# A minibinder for a WIYLD domain-containing protein

The target is a WIYLD domain-containing protein from flowering plants (Mesangiospermae), possibly just one domain of it.

Target sequence: MIHKITESAMTPNPRVGNAFKAMRALGISEQTVRPVLKKLLKLYDKNWELIEEENYRVLADAIFDNSEDKVGSNCFQ

Starting binder, 77 residues: MSEEKMMRFIMALMQAHRRLRREVERAGSATKEQKQAVDIIIMLVEKLLRRAKDKKMRKMLKEFLRMARELKRRMAQ

Structure prediction before any mutation:
């Protein structure tokens, strides 16, 4: 349920937009970024400072690893 | 990662690098974010080079890596 009037689920957050902008500067689409960013925010308990450090370096790294890790972990099956 | 996906990613990063180079040259200096973006590009190119097996692709990546490192040196002044 939407807990309150407005913001809990989908409030625009300028930090999200900034992450998208930084990744777009590297040629990475918003659609690619969104699921990885969501995963990192969950992993880091919404600690944006860890994600924003070094101009979103960990986000770019995670996006690259996500694109390859889907295949490599189960090469035996 | 397929060779096709890898080539598309390489092309996007090269475009991002050219854009970044142009911005820095026009401004006469680089911001902290721009310096960090070059560091990310270098990291991603190095990751790609570890994956690429095609000789032509590897040659392209080595040249790209050289260009990105040169931009980084110029930014350091």
């Amino acid at each position: 349920m939407i807990h309150k009037i407005t913001e809990s689920a989908m409030t625009p957050n300028p930090r999200v937009g900034n992450a998208f902008k930084a990744m777009r500067a590297l040629g990475i689409s918003e659609q690619t970024v969104r699921p990885v960013l969501k995963k990192l925010l969950k992993l880091y308990d919404k600690n944006w400072e860890l994600i924003e450090e070094e101009n979103y370096r960990v986000l770019a790294d995670a996006i690259f690893d996500n694109s390859e890790d889907k295949v490599g972990s189960n090469c035996f099956q | 990662m397929s060779e096709e996906k890898m080539m598309r990613f390489i092309m996007a990063l090269m475009q991002a690098h050219r854009r970044l180079r142009r911005e820095v040259e026009r401004a006469g200096s680089a911001t902290k974010e721009q310096k960090q973006a070059v560091d990310i590009i270098i990291m991603l190119v190095e990751k790609l080079l570890r994956r690429a097996k095609d000789k032509k692709m590897r040659k392209m990546l080595k040249e790209f890596l050289r260009m990105a490192r040169e931009l980084k040196r110029r930014m350091a002044q």

The site combines a hydrophobic patch (target L26, I28, A60 and F64) with polar and charged residues (target E54, N55, R57, D61, D65 and E68). The binder meets it mainly through helices 1 and 2. All structures and binding outcomes here come from computation, not from measurement.

Each round mutates the binder and is compared with the working design, the best one so far.

## Around target L26 and R57

Round 1 changes A to L at position 16, I to D at position 40 and M to Q at position 43. A16 rests on target L26, I40 on L26 and R57, and M43 on R57 and D61. The variant underperforms badly in silico, with no reliable placement on the target. Polar groups at 40 and 43 may spoil the nonpolar packing, or L16 may crowd it.

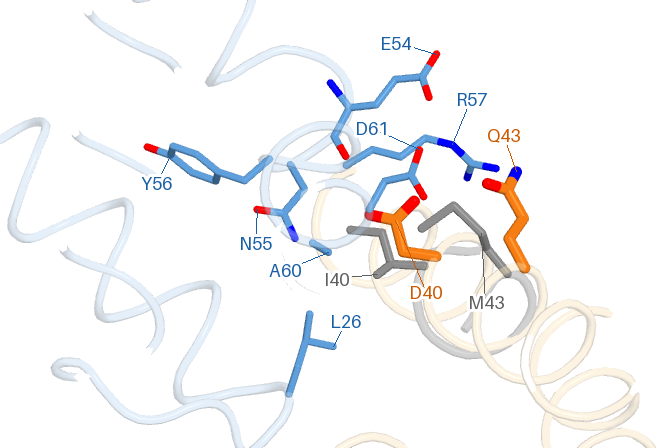
I to D at position 40 and M to Q at position 43, overlaid on the earlier pose near target L26, R57 and D61, with old side chains gray, new ones orange and target residues blue. Here and below, any dashes link polar atoms that lie close in one sampled model; the description keeps to bonds found in a majority of the models.

Round 2 tries I to E at position 40 and M to R at position 43, replacing the same contacts with target L26, R57 and D61. The pair is predicted to destabilize the complex severely, and the binding mode becomes uncertain. Although the new charges complement R57 and D61 on paper, nonpolar contact seems to matter more here.

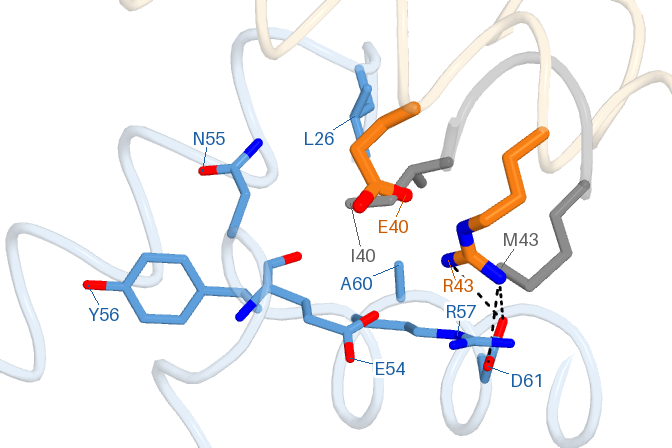
I to E at position 40 and M to R at position 43, with target L26, R57 and D61.

Round 3 makes A to G at position 16, I to V at position 40 and R to K at position 69. A16 and I40 both meet target L26, I40 also meets R57, and R69 has no steady partner. Computed performance is about level, so the working design stays. G16 only grazes target A25 and V40 retains R57, suggesting that smaller residues are tolerable.

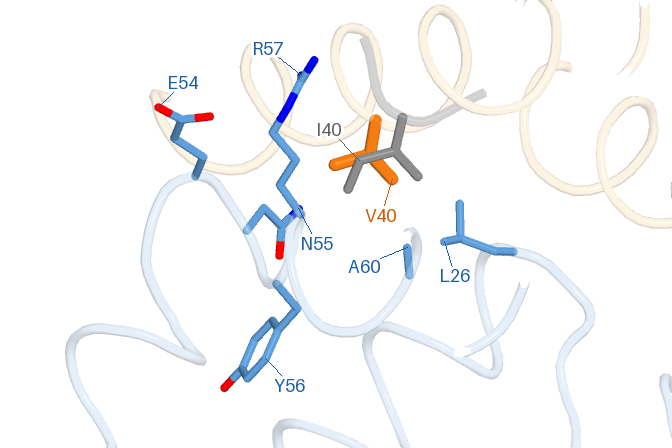
I to V at position 40, with target L26 and R57.

Round 4 combines I to V at position 40, R to K at position 51 and M to E at position 67. I40 lies against target L26 and R57, R51 forms a salt bridge with E68, and M67 is off the interface. This variant outperforms in silico and becomes the working design. V40 holds R57, while K51 preserves the bridge and reaches target F64. Binder F9 gains target F76, and M43 gains A60. The fit may be closer, but no single mutation can take the credit.

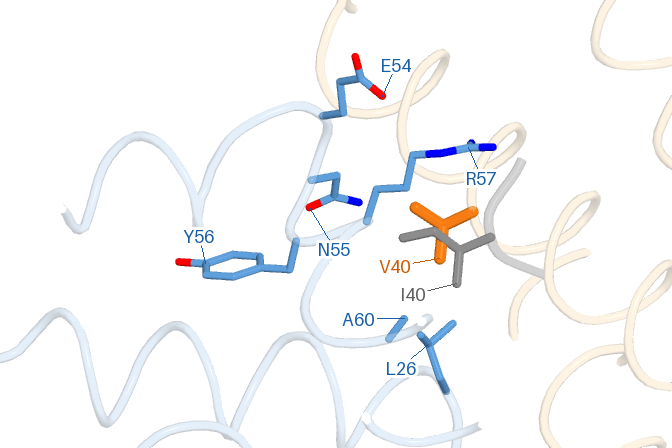
I to V at position 40, with target L26, R57 and A60.

Round 5 introduces A to R at position 12 and M to F at position 43. A12 skims target L26 and G27, and M43 covers R57, A60 and D61. Predicted stability falls steeply, and no dependable pose emerges. Either larger side chain could be obstructing the fit.

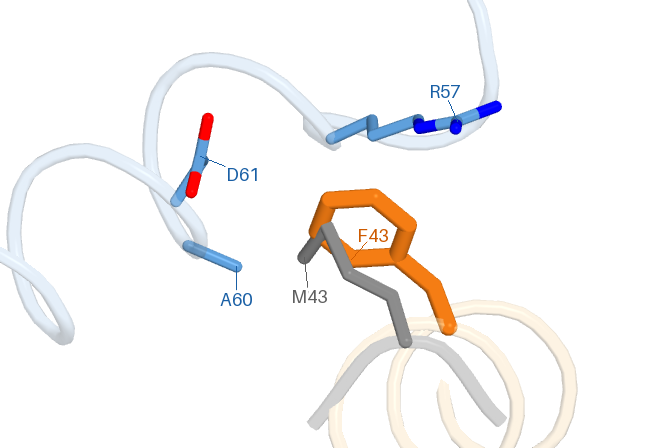
M to F at position 43, with target R57, A60 and D61.

## Target F64 and its neighbors

Round 6 changes M to I at position 1, L to V at position 13 and L to F at position 44. M1 contacts target F76, L13 contacts L26, and L44 sits on A60 and F64. The set strongly underperforms in silico, leaving the placement unresolved. V13 may be too short or F44 too bulky.

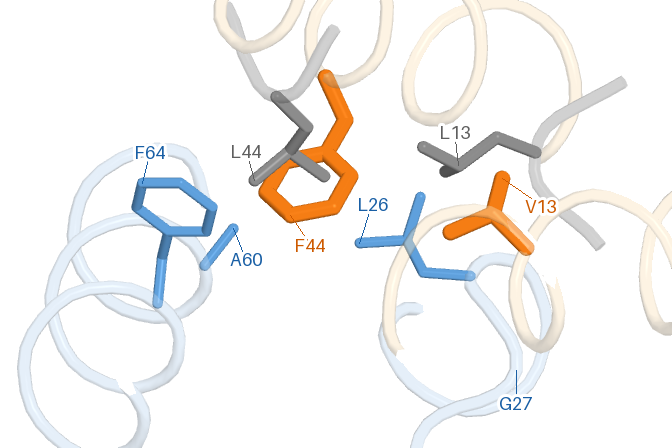
L to F at position 44 and L to V at position 13, with target L26, A60 and F64.

Round 7 makes F to Y at position 9, A to Q at position 37 and D to N at position 39. F9 nestles among target I28, F64 and F76, while A37 brushes N55 and D39 brushes R57. A large destabilization is predicted. Y9 retains only F64, Q37 and N39 make glancing contacts, and binder M43 loses target A60. The tyrosine hydroxyl plausibly suits this hydrophobic cluster poorly.

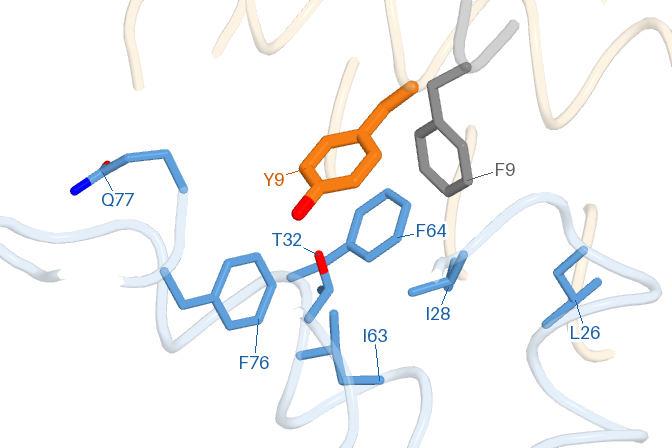
F to Y at position 9, with target I28, F64 and F76.

Round 8 tries M to T at position 1, K to R at position 47 and K to Q at position 51. M1 meets target F76. Both lysines lie against F64, with K47 bridging to D61 and D65, and K51 to E68. The variant underperforms by a wide margin in silico and cannot be placed reliably. Losing the charge facing E68 is one possible cause.

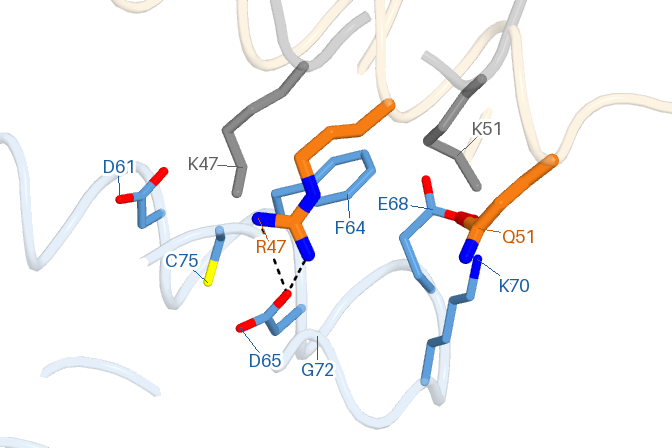
K to R at position 47 and K to Q at position 51, with target D61, F64, D65 and E68.

Round 9 pairs R to N at position 19 with L to A at position 44. R19 hydrogen-bonds to the backbone of target A25, and L44 covers A60 and F64. Together they are predicted to destabilize the complex greatly, with no trustworthy pose. Asparagine probably cannot reach as far, and alanine may leave a cavity.

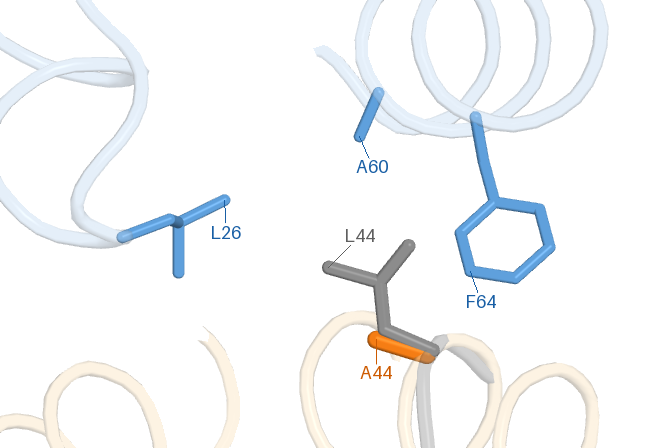
L to A at position 44, overlaid on the earlier pose near target A60 and F64.

## Target N55 and the adjoining helix

Round 10 changes I to M at position 10 and A to T at position 37. I10 has no steady target contact, and A37 only brushes N55. The pair is predicted to stabilize the complex, and both enter the working design. T37 hydrogen-bonds to target N55 while M10 stays off the interface. The small hydroxyl-bearing side chain is the likelier contributor, though it is not tested alone.

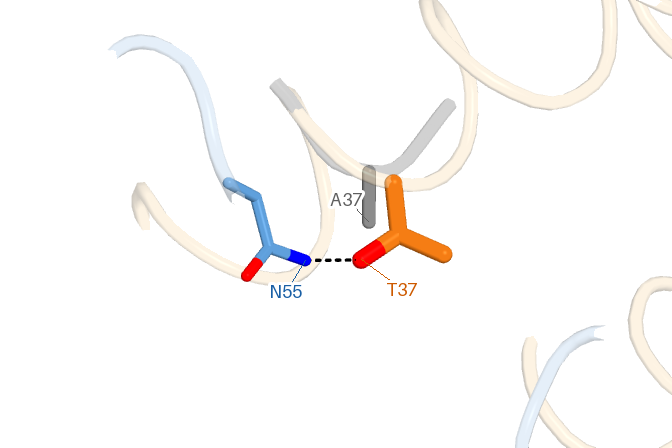
A to T at position 37, with target N55.

Round 11 makes M to F at position 43 and L to A at position 48. M43 spans target R57, A60 and D61, and L48 leans on F64. Predicted stability is essentially unchanged, and neither is kept. F43 retains R57 and D61, and A48 still reaches F64. Binder helix 1 gains packing with target L26, I63 and F64 but loses F76 and its hydrogen bonds to A25 and S73, which may even out.

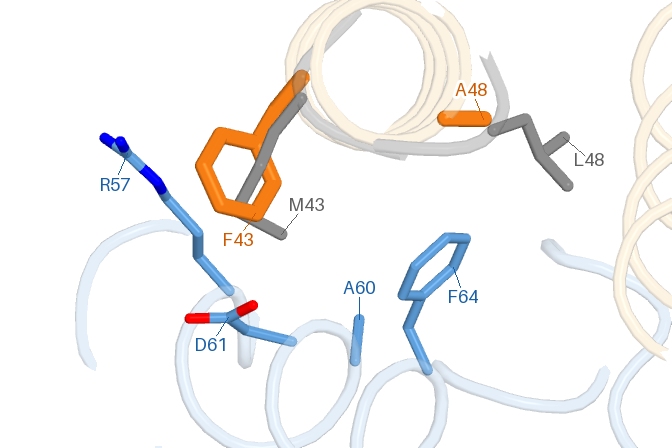
M to F at position 43 and L to A at position 48, with target R57, A60, D61 and F64.

Round 12 combines K to A at position 5, A to R at position 12 and M to F at position 43. K5 hydrogen-bonds to the backbone of target S73, A12 skims L26 and G27, and M43 covers R57, A60 and D61. In silico, the variant underperforms heavily. A5 loses S73, R12 adds no firm contact, and F43 gives up A60. Since F43 is tolerated in round 11, suspicion falls on R12, shared with round 5, and perhaps A5.

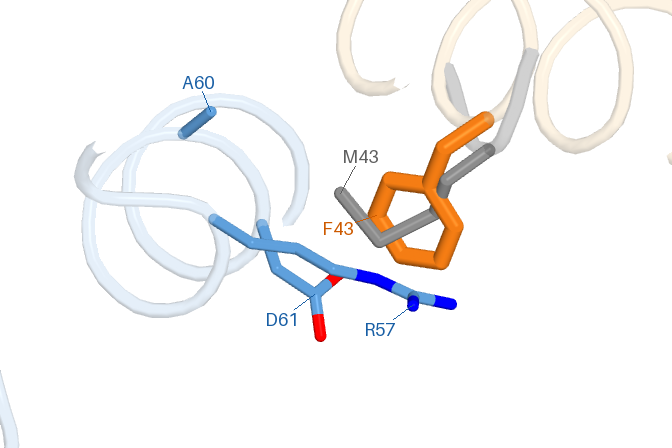
M to F at position 43, with target R57, A60 and D61.

## The rim of the site

Round 13 tries F to S at position 9 and K to S at position 51. F9 contacts target I28, F64 and F76, and K51 pairs with E68. The predicted destabilization is large. S9 has no lasting contact, and S51 offers E68 only a hydrogen bond. Lost aromatic packing and lost charge probably both matter.

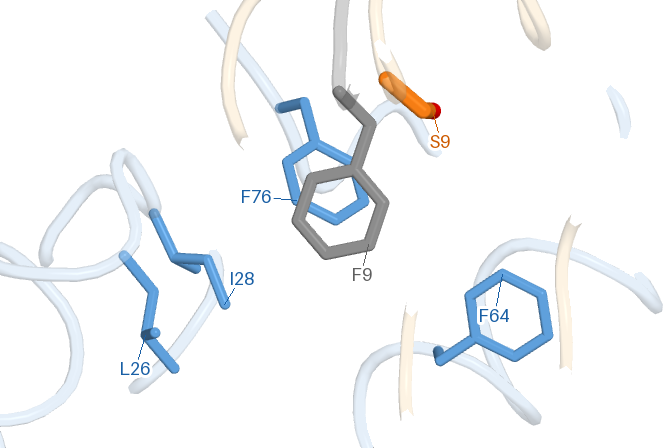
F to S at position 9, with target I28, F64 and F76.

Round 14 makes Q to K at position 36, D to Y at position 39 and K to R at position 51. Q36 lies along target E54 and N55, D39 grazes R57, and K51 bridges to E68. This set badly underperforms in silico, with its pose in doubt. Arginine at 51 forms that bridge in the starting design, so K36 or Y39 seems more likely responsible.

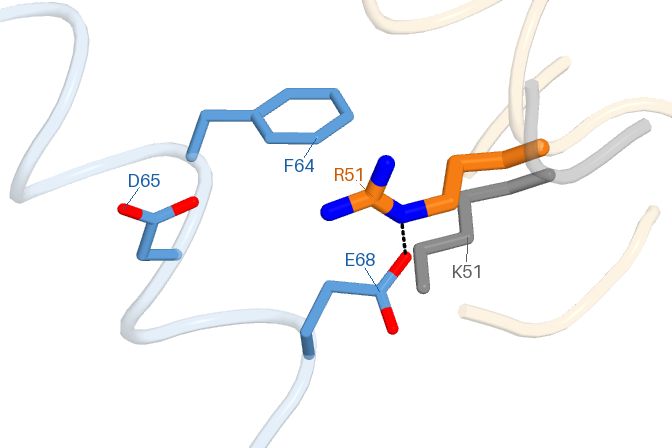
K to R at position 51, with target F64, D65 and E68.

Round 15 changes Q to G at position 36 and M to F at position 43. Q36 meets target E54 and N55, and M43 meets R57, A60 and D61. The variant roughly matches the working design in silico and is not adopted. G36 hydrogen-bonds to N55 through the backbone, and F43 keeps R57 and D61. New packing by binder A16 and V40 may offset the hydrogen bonds lost by K5 and T37.

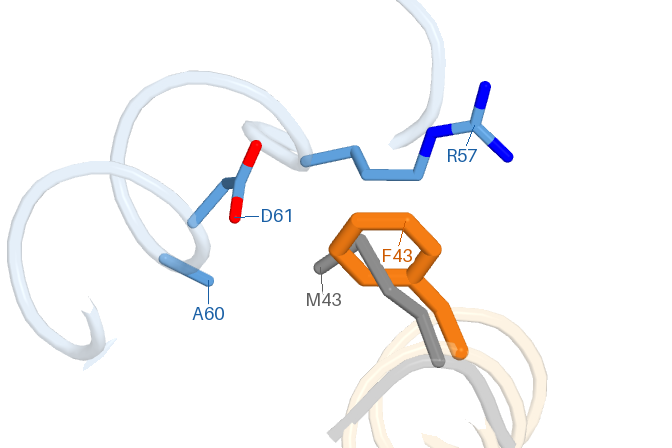
M to F at position 43, with target R57, A60 and D61.

Round 16 pairs L to V at position 13 with A to L at position 16. L13 rests on target L26, and A16 lightly contacts A25 and L26. The complex is predicted to be far less stable, with no settled pose. Shortening one side chain while enlarging the other may break the fit around L26.

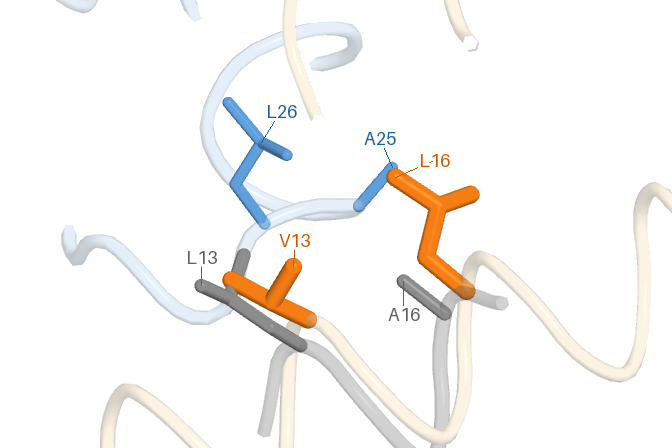
A to L at position 16 and L to V at position 13, with target A25 and L26.

## The whole interface

The best design comes from round 10 and carries M10, T37, V40, K51 and E67. It far outperforms the start in silico, with a confidently predicted interface.

Final sequence: MSEEKMMRFMMALMQAHRRLRREVERAGSATKEQKQTVDVIIMLVEKLLRKAKDKKMRKMLKEFLREARELKRRMAQ

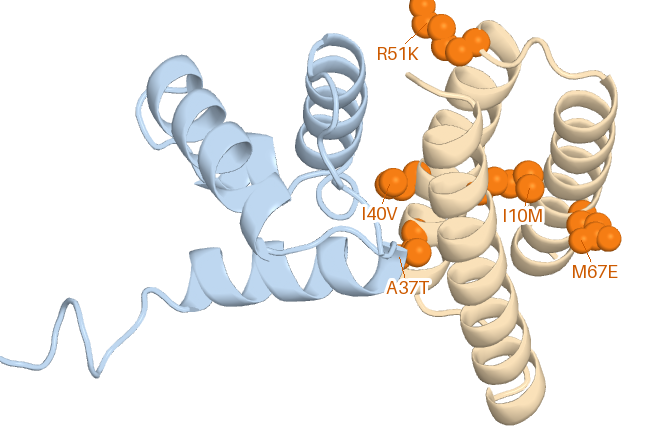
The final complex, with the target pale blue, the binder pale orange and side chains that differ from the start as orange spheres.

Because mutations come in groups, individual preferences are inferences. The predictions favor a hydrophobic center: binder F9 against target I28, F64 and F76, L13 against L26, and L44 on A60 and F64. Nonpolar residues also suit positions 40 and 43 beside target R57, while position 48 appears to tolerate alanine.

Around that center, they favor positive charges at binder 47 and 51, facing target D61, D65 and E68, and threonine at 37 for target N55. Binder K5 and R19 add hydrogen bonds to the target backbone, though these appear dispensable.

The modelled results argue against polar residues at binder positions 9, 40 and 43, bulky ones at 12 and 16, shortening L13, resizing L44 and removing the charge at 51.